Designing a minibinder against CheD from Leptospiraceae bacterium

A binder at this site has to deal with an exposed beta strand, patches of hydrophobic side chains and a scattering of mostly acidic charges. Covering such a surface means stripping water from it, and each buried polar group then needs a new partner. The target is the probable chemoreceptor glutamine deamidase CheD from a Leptospiraceae bacterium, and the binder has 67 residues. Nothing here rests on a binding experiment; every structure and outcome is a computed prediction.

Target sequence: MNLPENILDVFLQPGDFYWGDSETRIRTLLGSCVSFCLWHPYLKIGGMCHYMLPSRGVRRNLENRLDGRYADEAMEMFLIEIERANTKPQEYKVKLFGGASMFSDMNLRINKQSENTDFIRLQDMGTRNIEKARQLVETFRLNVTSENLGGTRHRRLHFDLWSGNVWLKRQETNE

Starting binder: EEEEEEDAARTPEQRRRVRRLRRKARRRLRRQARSGFPPSVLRISIYDPNGNVLARARLRAPLPARQ

The predicted pose of the binder on its target:
């Protein structure tokens, strides 16, 4: 792996998207949100998203712009870049991260006395975002080579496009 | 426009490389805006291979093209 002489380091906030090359590192912090990391092993190009929700549904018809907060629209952003590069989705190695069940979601599960009507509403956002990621993988026949999904802890990601490596930085604990 | 928070590049070659990488990132944001991507403010840092910061900036894509 050849480390580039200078590194362009990009930090993504929720809803952001970035597509880079072998001089790029992309970082983000995930809770219940999910990131797709796509990397072309020969061209050394790729990108990352940070989506918060599965989709807008019918409200999408009222918007003219893509919104990276939604998984289906973040995937459209990837597909635009993949087409611009004259490549196919299956040429990319795909890694998935995030989808934790955050503390507030766990508190909703503790309130089990509301089992009458609210039981179905207890599915946390992390789980919903993971389910959407799996649907997108199946729909577009993505080549997923690694996953680190679920759990209850935040994930700090560093994605090095010169190598395709994604470094998962945990909190400074031995967990 | 962008605001340059810090520029620690010392040699003319380092300064040229910083300018090149910032220009590349800005061009990618502009291209994305023209493709229907949302406006964004991108937080970037530029490092040498030893991990030293050469520059930091927040880049904003220009407004979408007018009709």
């Amino acid at each position: 792996m050849n480390l580039p002489e200078n590194i362009l380091d990009v930090f993504l906030q929720p809803g952001d998207f970035y597509w880079g090359d072998s001089e790029t590192r992309i970082r983000t912090l995930l809770g219940s949100c999910v990131s797709f990391c796509l990397w072309h092993p020969y061209l050394k190009i790729g990108g990352m998203c940070h989506y918060m929700l599965p989709s807008r549904g019918v409200r999408r018809n009222l918007e003219n712009r893509l919104d990276g907060r939604y998984a289906d629209e973040a995937m459209e952003m990837f597909l635009i870049e993949i087409e611009r590069a004259n490549t196919k989705p299956q040429e990319y190695k795909v890694k998935l991260f995030g989808g934790a069940s955050m503390f507030s979601d766990m508190n909703l599960r503790i309130n089990k006395q509301s089992e009458n009507t609210d039981f179905i509403r207890l599915q946390d956002m992390g789980t919903r975002n993971i389910e959407k990621a799996r649907q997108l993988v199946e729909t577009f026949r993505l080549n997923v080579t690694s996953e680190n999904l679920g759990g209850t802890r935040h994930r700090r990601l560093h994605f090095d496009l010169w190598s395709g490596n994604v470094w998962l930085k945990r909190q400074e604990t031995n967990e | 426009e962008e605001e340059e928070e810090e520029d620690a590049a010392r040699t003319p070659e380092q300064r040229r490389r910083v300018r090149r990488l910032r220009r590349k990132a800005r061009r990618r944001l502009r291209r994305q805006a023209r493709s229907g991507f949302p406006p964004s403010v991108l937080r970037i840092s530029i490092y040498d291979p030893n991990g030293n910061v050469l520059a930091r900036a927040r880049l904003r894509a220009p407004l979408p093209a007018r009709q």

In the starting model, a binder strand pairs with the target's strand from Ile7 to Phe11. The binder's first helix lies alongside, and the loop between them reaches the target's Leu66 and Met77. Mutations always refer to the binder. Each mutant is compared with the parent sequence, meaning the best design so far.

S45I alters a strand residue whose backbone hydrogen-bonds to the target's Asp9. Predicted binding is about the same, so the parent sequence stays. Isoleucine keeps the bond, as expected for a contact that needs no particular side chain.

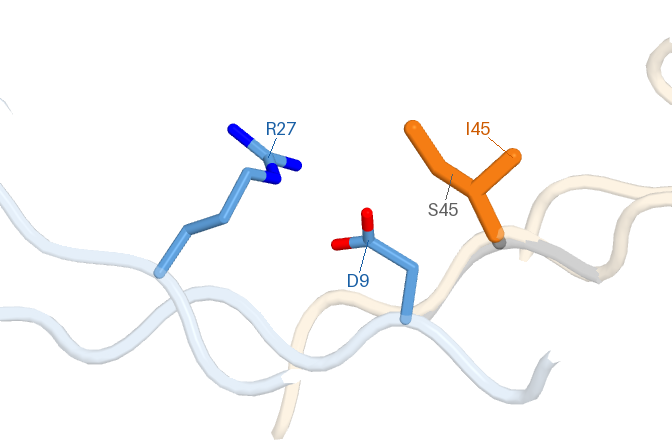
S45I near the target's Asp9 and Arg27, with the old side chain gray, the new one orange and target residues blue. Here and below, any dashes link polar atoms that lie close in one sampled model; only those that persist from model to model count as bonds in the text.

R17N and K24R come together in the helix. Arg17 touches the target's Asn6 and forms a salt bridge with Glu5, while Lys24 pairs with the target's Asp21 and Glu23. The mutant is level with the parent sequence in silico and is set aside. Asn17 gives up the salt bridge but hydrogen-bonds to Asn6, and Arg24 preserves both of lysine's charge pairs.

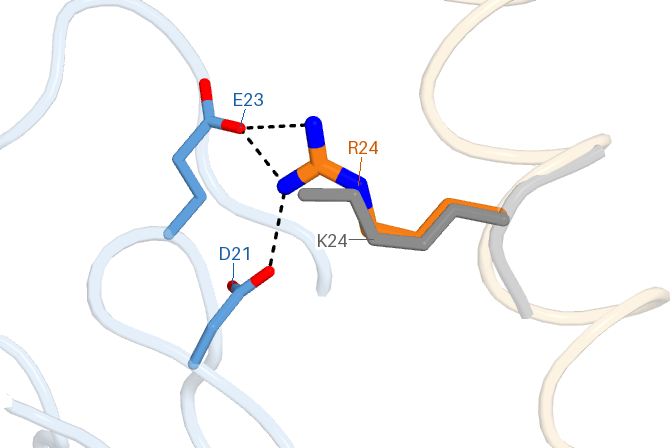
K24R beside the target's Asp21 and Glu23.

Y47F removes the hydroxyl from a strand residue that rests against the target's Asp9 and shares a backbone hydrogen bond with Ile7. The prediction hardly moves, and tyrosine stays. Phenylalanine makes the same contacts, suggesting that the hydroxyl adds little.

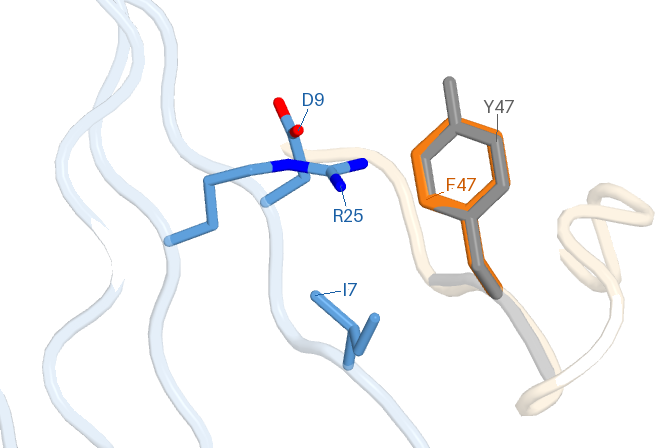
Y47F with the target's Ile7, Asp9 and Arg25.

V41I and P62L change a strand residue that only grazes the target's Asp16 and a loop residue with no lasting target contact. The pair is neutral by the score and is dropped. Both new side chains remain peripheral, which probably explains the indifference.

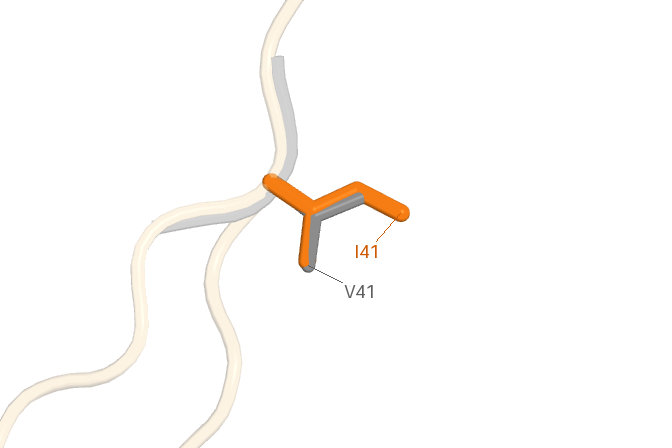
V41I, with no target residue near enough to be drawn.

R17Q replaces the helix arginine that touches the target's Asn6 and pairs with Glu5. This mutant is predicted to bind more tightly and becomes the parent sequence. Gln17 keeps only the Asn6 contact. Farther along the helix, the binder's Gln32 gains a hydrogen bond to the backbone of the target's Trp19, while its Arg31 loses a salt bridge to Glu81. The helix may settle more favorably, but the local contacts do not explain the gain.

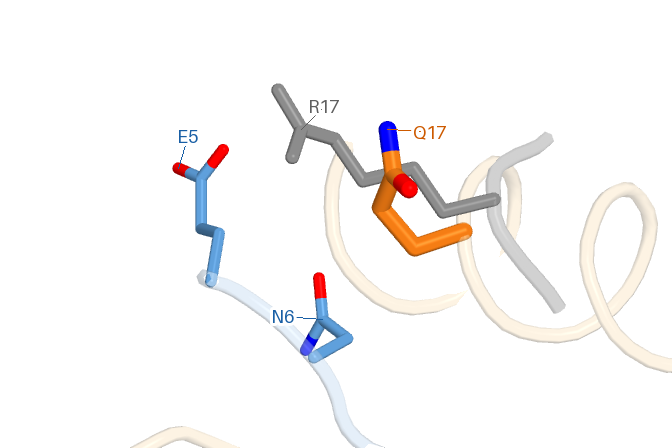
R17Q next to the target's Glu5 and Asn6.

L21F puts an aromatic ring in place of a helix leucine lying against the target's Asn6 and Glu23. It underperforms in silico, so leucine stays. Phe21 also reaches the target's Ile7 and Leu8, but the binder's Ala25 loses touch with Leu8 and Gln32 loses its bond to Trp19. The bulkier ring may prop the helix away from the surface.

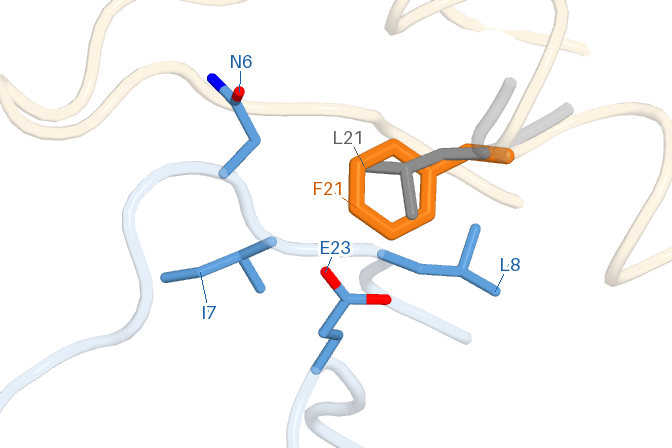
L21F among the target's Asn6, Ile7, Leu8 and Glu23.

P49R changes a loop proline that contacts the target's Leu3 and Glu5. The mutant is a comparable predicted binder and is not adopted. Arg49 adds a salt bridge to Glu5 and hydrogen bonds to the backbone of both residues. At this edge of the site, competition from water may cancel their value.

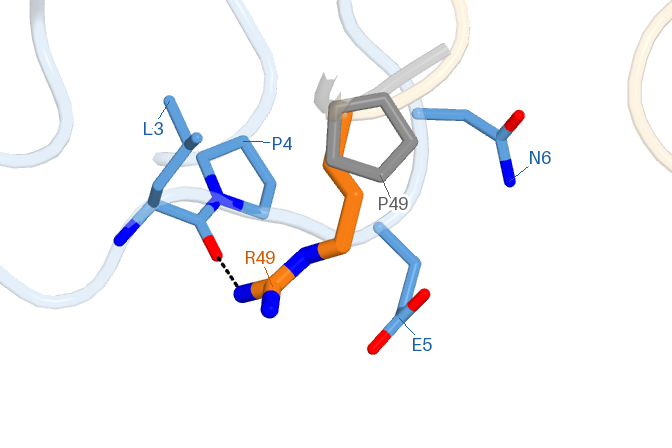
P49R alongside the target's Leu3, Pro4, Glu5 and Asn6.

R28S and I44Q alter the helix and the strand together. In the current parent sequence, Arg28 lies on the target's Tyr18 and Trp19 and pairs with Glu81, while Ile44 sits against the target's Leu8. The result is a predicted loss, and neither is kept. Ser28 scarcely reaches Trp19, and Gln44 sets a polar amide against Leu8. Either lost packing or the polarity mismatch could be responsible.

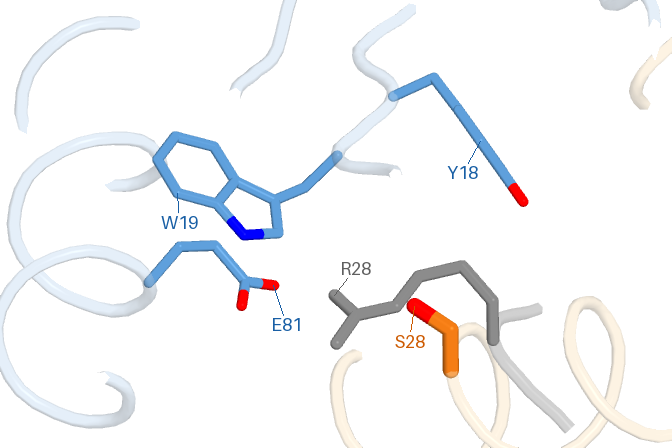
R28S with the target's Tyr18, Trp19 and Glu81.

R28Q and F37V change that same arginine and a loop phenylalanine nestled among the target's Phe17, Leu66, Met77, Ile80 and Glu81. The mutant ties with the parent sequence by the score and is set aside. Gln28 still covers Tyr18 and Trp19 and hydrogen-bonds to Glu81. Val37 gives up the ring's packing, but new hydrogen bonds form between the binder's backbone and the target's Arg65 and Leu66, perhaps compensating.

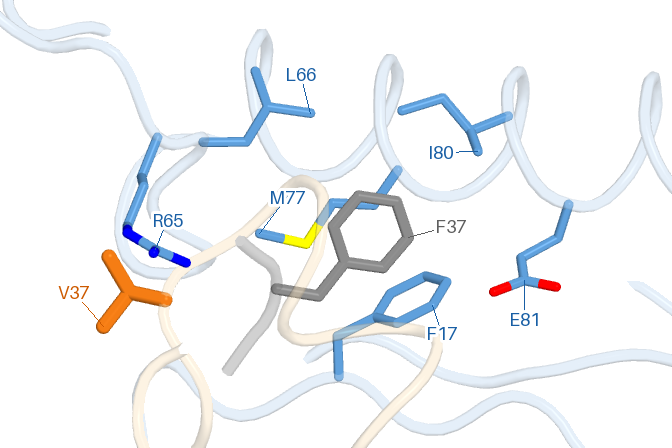
F37V with the target's Phe17, Arg65, Leu66, Met77, Ile80 and Glu81.

K24E and Q32E place two acids on the helix. Lys24 pairs with the target's Asp21 and Glu23, and Gln32 hydrogen-bonds to the backbone of the target's Phe17 and Trp19. The mutant is predicted to bind far more weakly and is discarded. Glu24 now faces two negative charges, while Glu32 loses its hydrogen bonds and sits near the target's Glu81. Repulsion is a likely cause, though the blame cannot be divided.

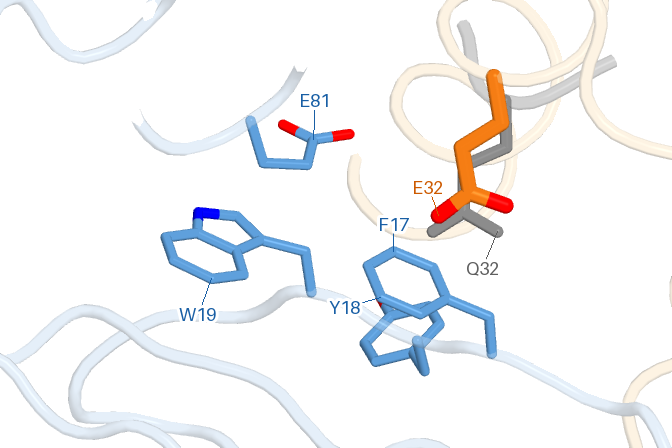
Q32E near the target's Phe17, Tyr18, Trp19 and Glu81.

L42F enlarges a strand residue resting on the target's Val10 and Tyr18. Predicted binding is essentially unchanged, and leucine remains. The ring keeps both contacts and extends to the target's Leu12, Asp16 and Phe17. This patch apparently has room for a larger hydrophobic group without rewarding it.

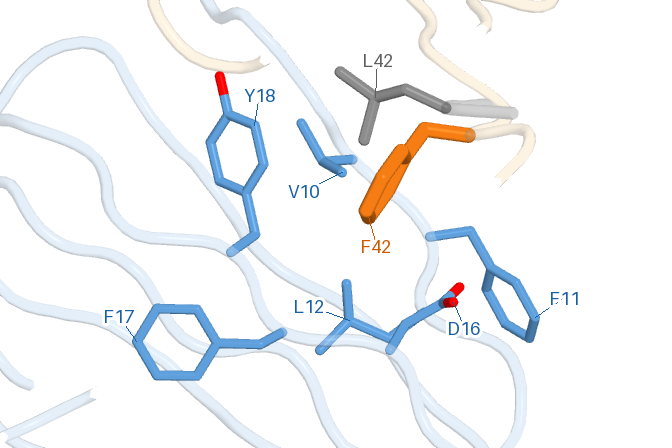
L42F against the target's Val10, Phe11, Leu12, Asp16, Phe17 and Tyr18.

P49R and L63E combine two loop mutations. Pro49 touches the target's Leu3 and Glu5, whereas Leu63 has no persistent partner on the target. The mutant is superior by the score, and both mutations enter the parent sequence. Arg49 forms a salt bridge and a backbone hydrogen bond with Glu5; Glu63 stays clear of the target. Since P49R alone was neutral, the gain seems to need L63E, alone or in combination, for reasons the contacts do not reveal.

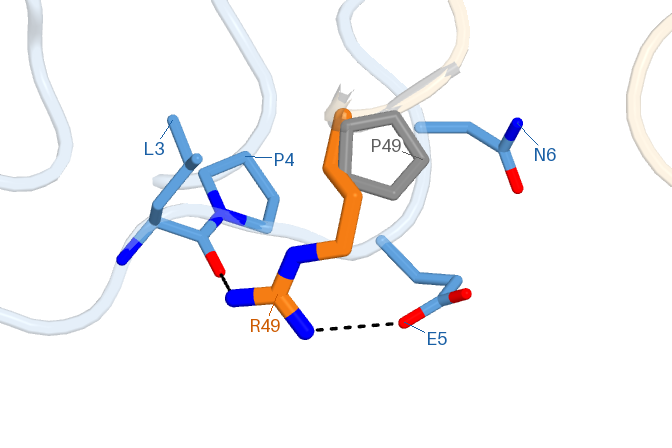
P49R with the target's Leu3, Pro4, Glu5 and Asn6.

Q17H and S35E lie far apart on the helix, where Gln17 touches the target's Asn6 and Ser35 hydrogen-bonds to the target's Arg84. The mutant performs about equally in silico and is not carried forward. His17 retains the Asn6 contact, and Glu35 forms a salt bridge with Arg84. Trading one polar interaction for another may bring little net benefit.

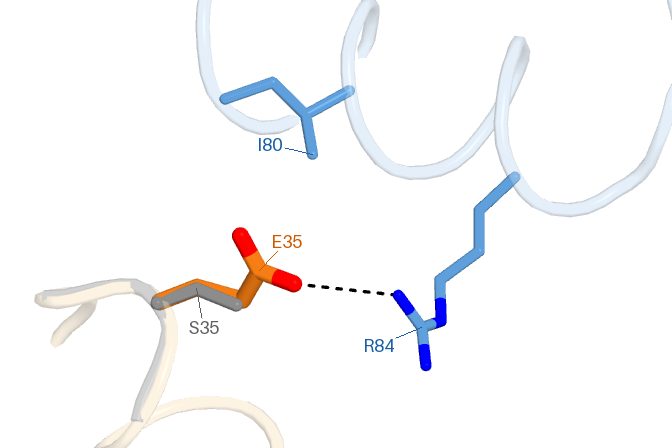
S35E near the target's Ile80 and Arg84.

L42Q and I44V change two strand residues, with Leu42 covering the target's Val10 and Tyr18 and Ile44 covering Leu8. This is a much poorer predicted binder, so the parent sequence stands. Val44 touches Leu8 and Val10, but Gln42 holds no stable contact, and the binder shifts on the target. Weakened hydrophobic anchoring is a plausible cause, although neither mutation is tested alone.

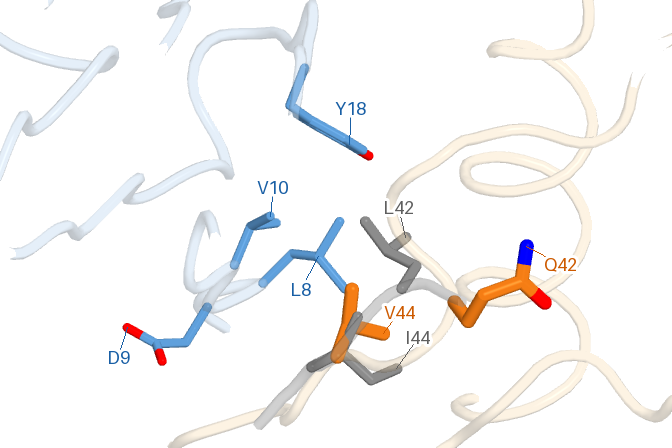
I44V and L42Q with the target's Leu8, Asp9, Val10 and Tyr18.

I44K and S45Y replace strand neighbors: the isoleucine against the target's Leu8 and the serine whose backbone bonds to Asp9. The outcome is a large predicted loss, and both are dropped. Tyr45 keeps the backbone bond, while Lys44 brings a charge against Leu8, and the binder's Ala25 loses its contact there. Given the earlier loss involving I44Q and the tolerance of S45I, lysine is the likelier cause, though tyrosine's bulk could contribute.

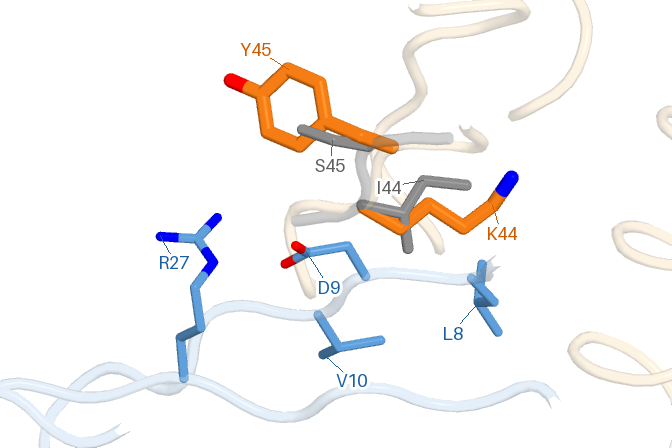
S45Y and I44K with the target's Leu8, Asp9, Val10 and Arg27.

Y47R exchanges the tyrosine that lies on the target's Asp9 and bonds through its backbone to Ile7. There is no appreciable predicted change, and tyrosine is retained. Arg47 preserves these contacts and forms a salt bridge with Asp9, but it also approaches the target's Arg27. Attraction and repulsion may roughly cancel.

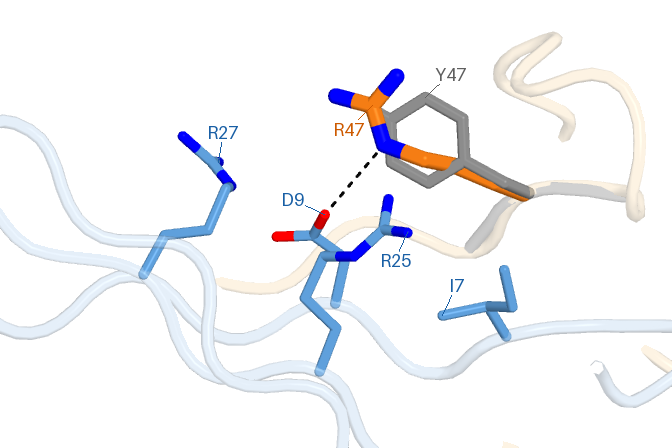
Y47R among the target's Ile7, Asp9, Arg25 and Arg27.

R28Q, on its own, replaces the helix arginine that covers the target's Tyr18 and Trp19, pairs with Glu81 and sits near the similarly charged Arg84. The mutant matches the parent sequence in silico and is not adopted. Gln28 keeps the aromatic contacts and hydrogen-bonds to Glu81, while the binder's Arg31 takes over the salt bridge. Positive charge at position 28 therefore seems dispensable.

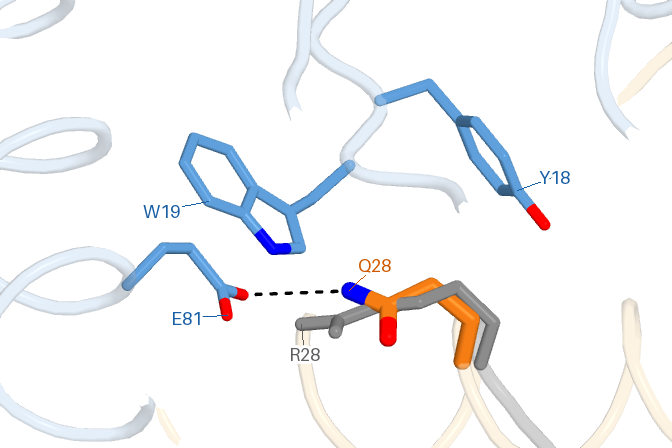
R28Q with the target's Tyr18, Trp19 and Glu81.

The best design overall carries R17Q, P49R and L63E. It is a better predicted binder than the starting design, and its interface is modelled with confidence.

Final binder: EEEEEEDAARTPEQRRQVRRLRRKARRRLRRQARSGFPPSVLRISIYDRNGNVLARARLRAPEPARQ

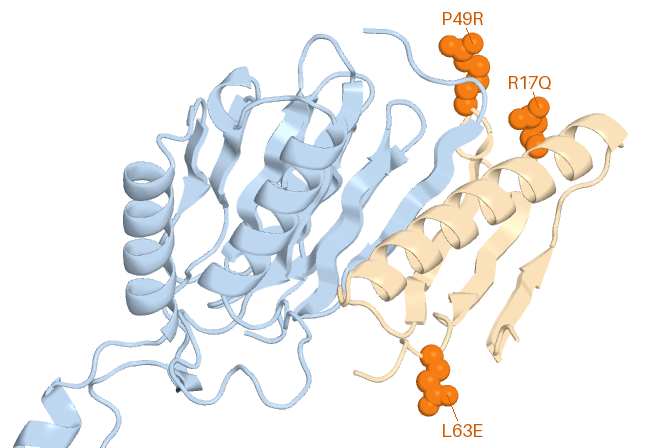
The final complex, with the target pale blue, the binder pale orange and side chains that differ from the start shown as orange spheres.

For this target, the predictions favor a binder strand paired through positions 43, 45 and 47 with the backbone of the target's Phe11, Asp9 and Ile7. Side chains at 45 and 47 can vary, but those at 42 and 44 are best kept hydrophobic: leucine or phenylalanine over the target's Val10 and Tyr18, and isoleucine against Leu8. Every mutant with a polar or charged residue at either position fares worse, though always alongside a second mutation.

On the binder's helix, the predictions favor glutamine over arginine at 17, leucine over phenylalanine at 21, and a positive residue at 24 facing the target's Asp21 and Glu23. Position 28 suits arginine or glutamine, both long enough to cover the target's Tyr18 and Trp19, and glutamine at 32 bonds to the nearby target backbone. Placing acids at both 24 and 32 is to be avoided. In the binder's loops, Phe37 fills a hydrophobic patch but appears replaceable, and Arg49 is favored in company with Glu63. Extra bulk or an added salt bridge does not by itself ensure a predicted gain.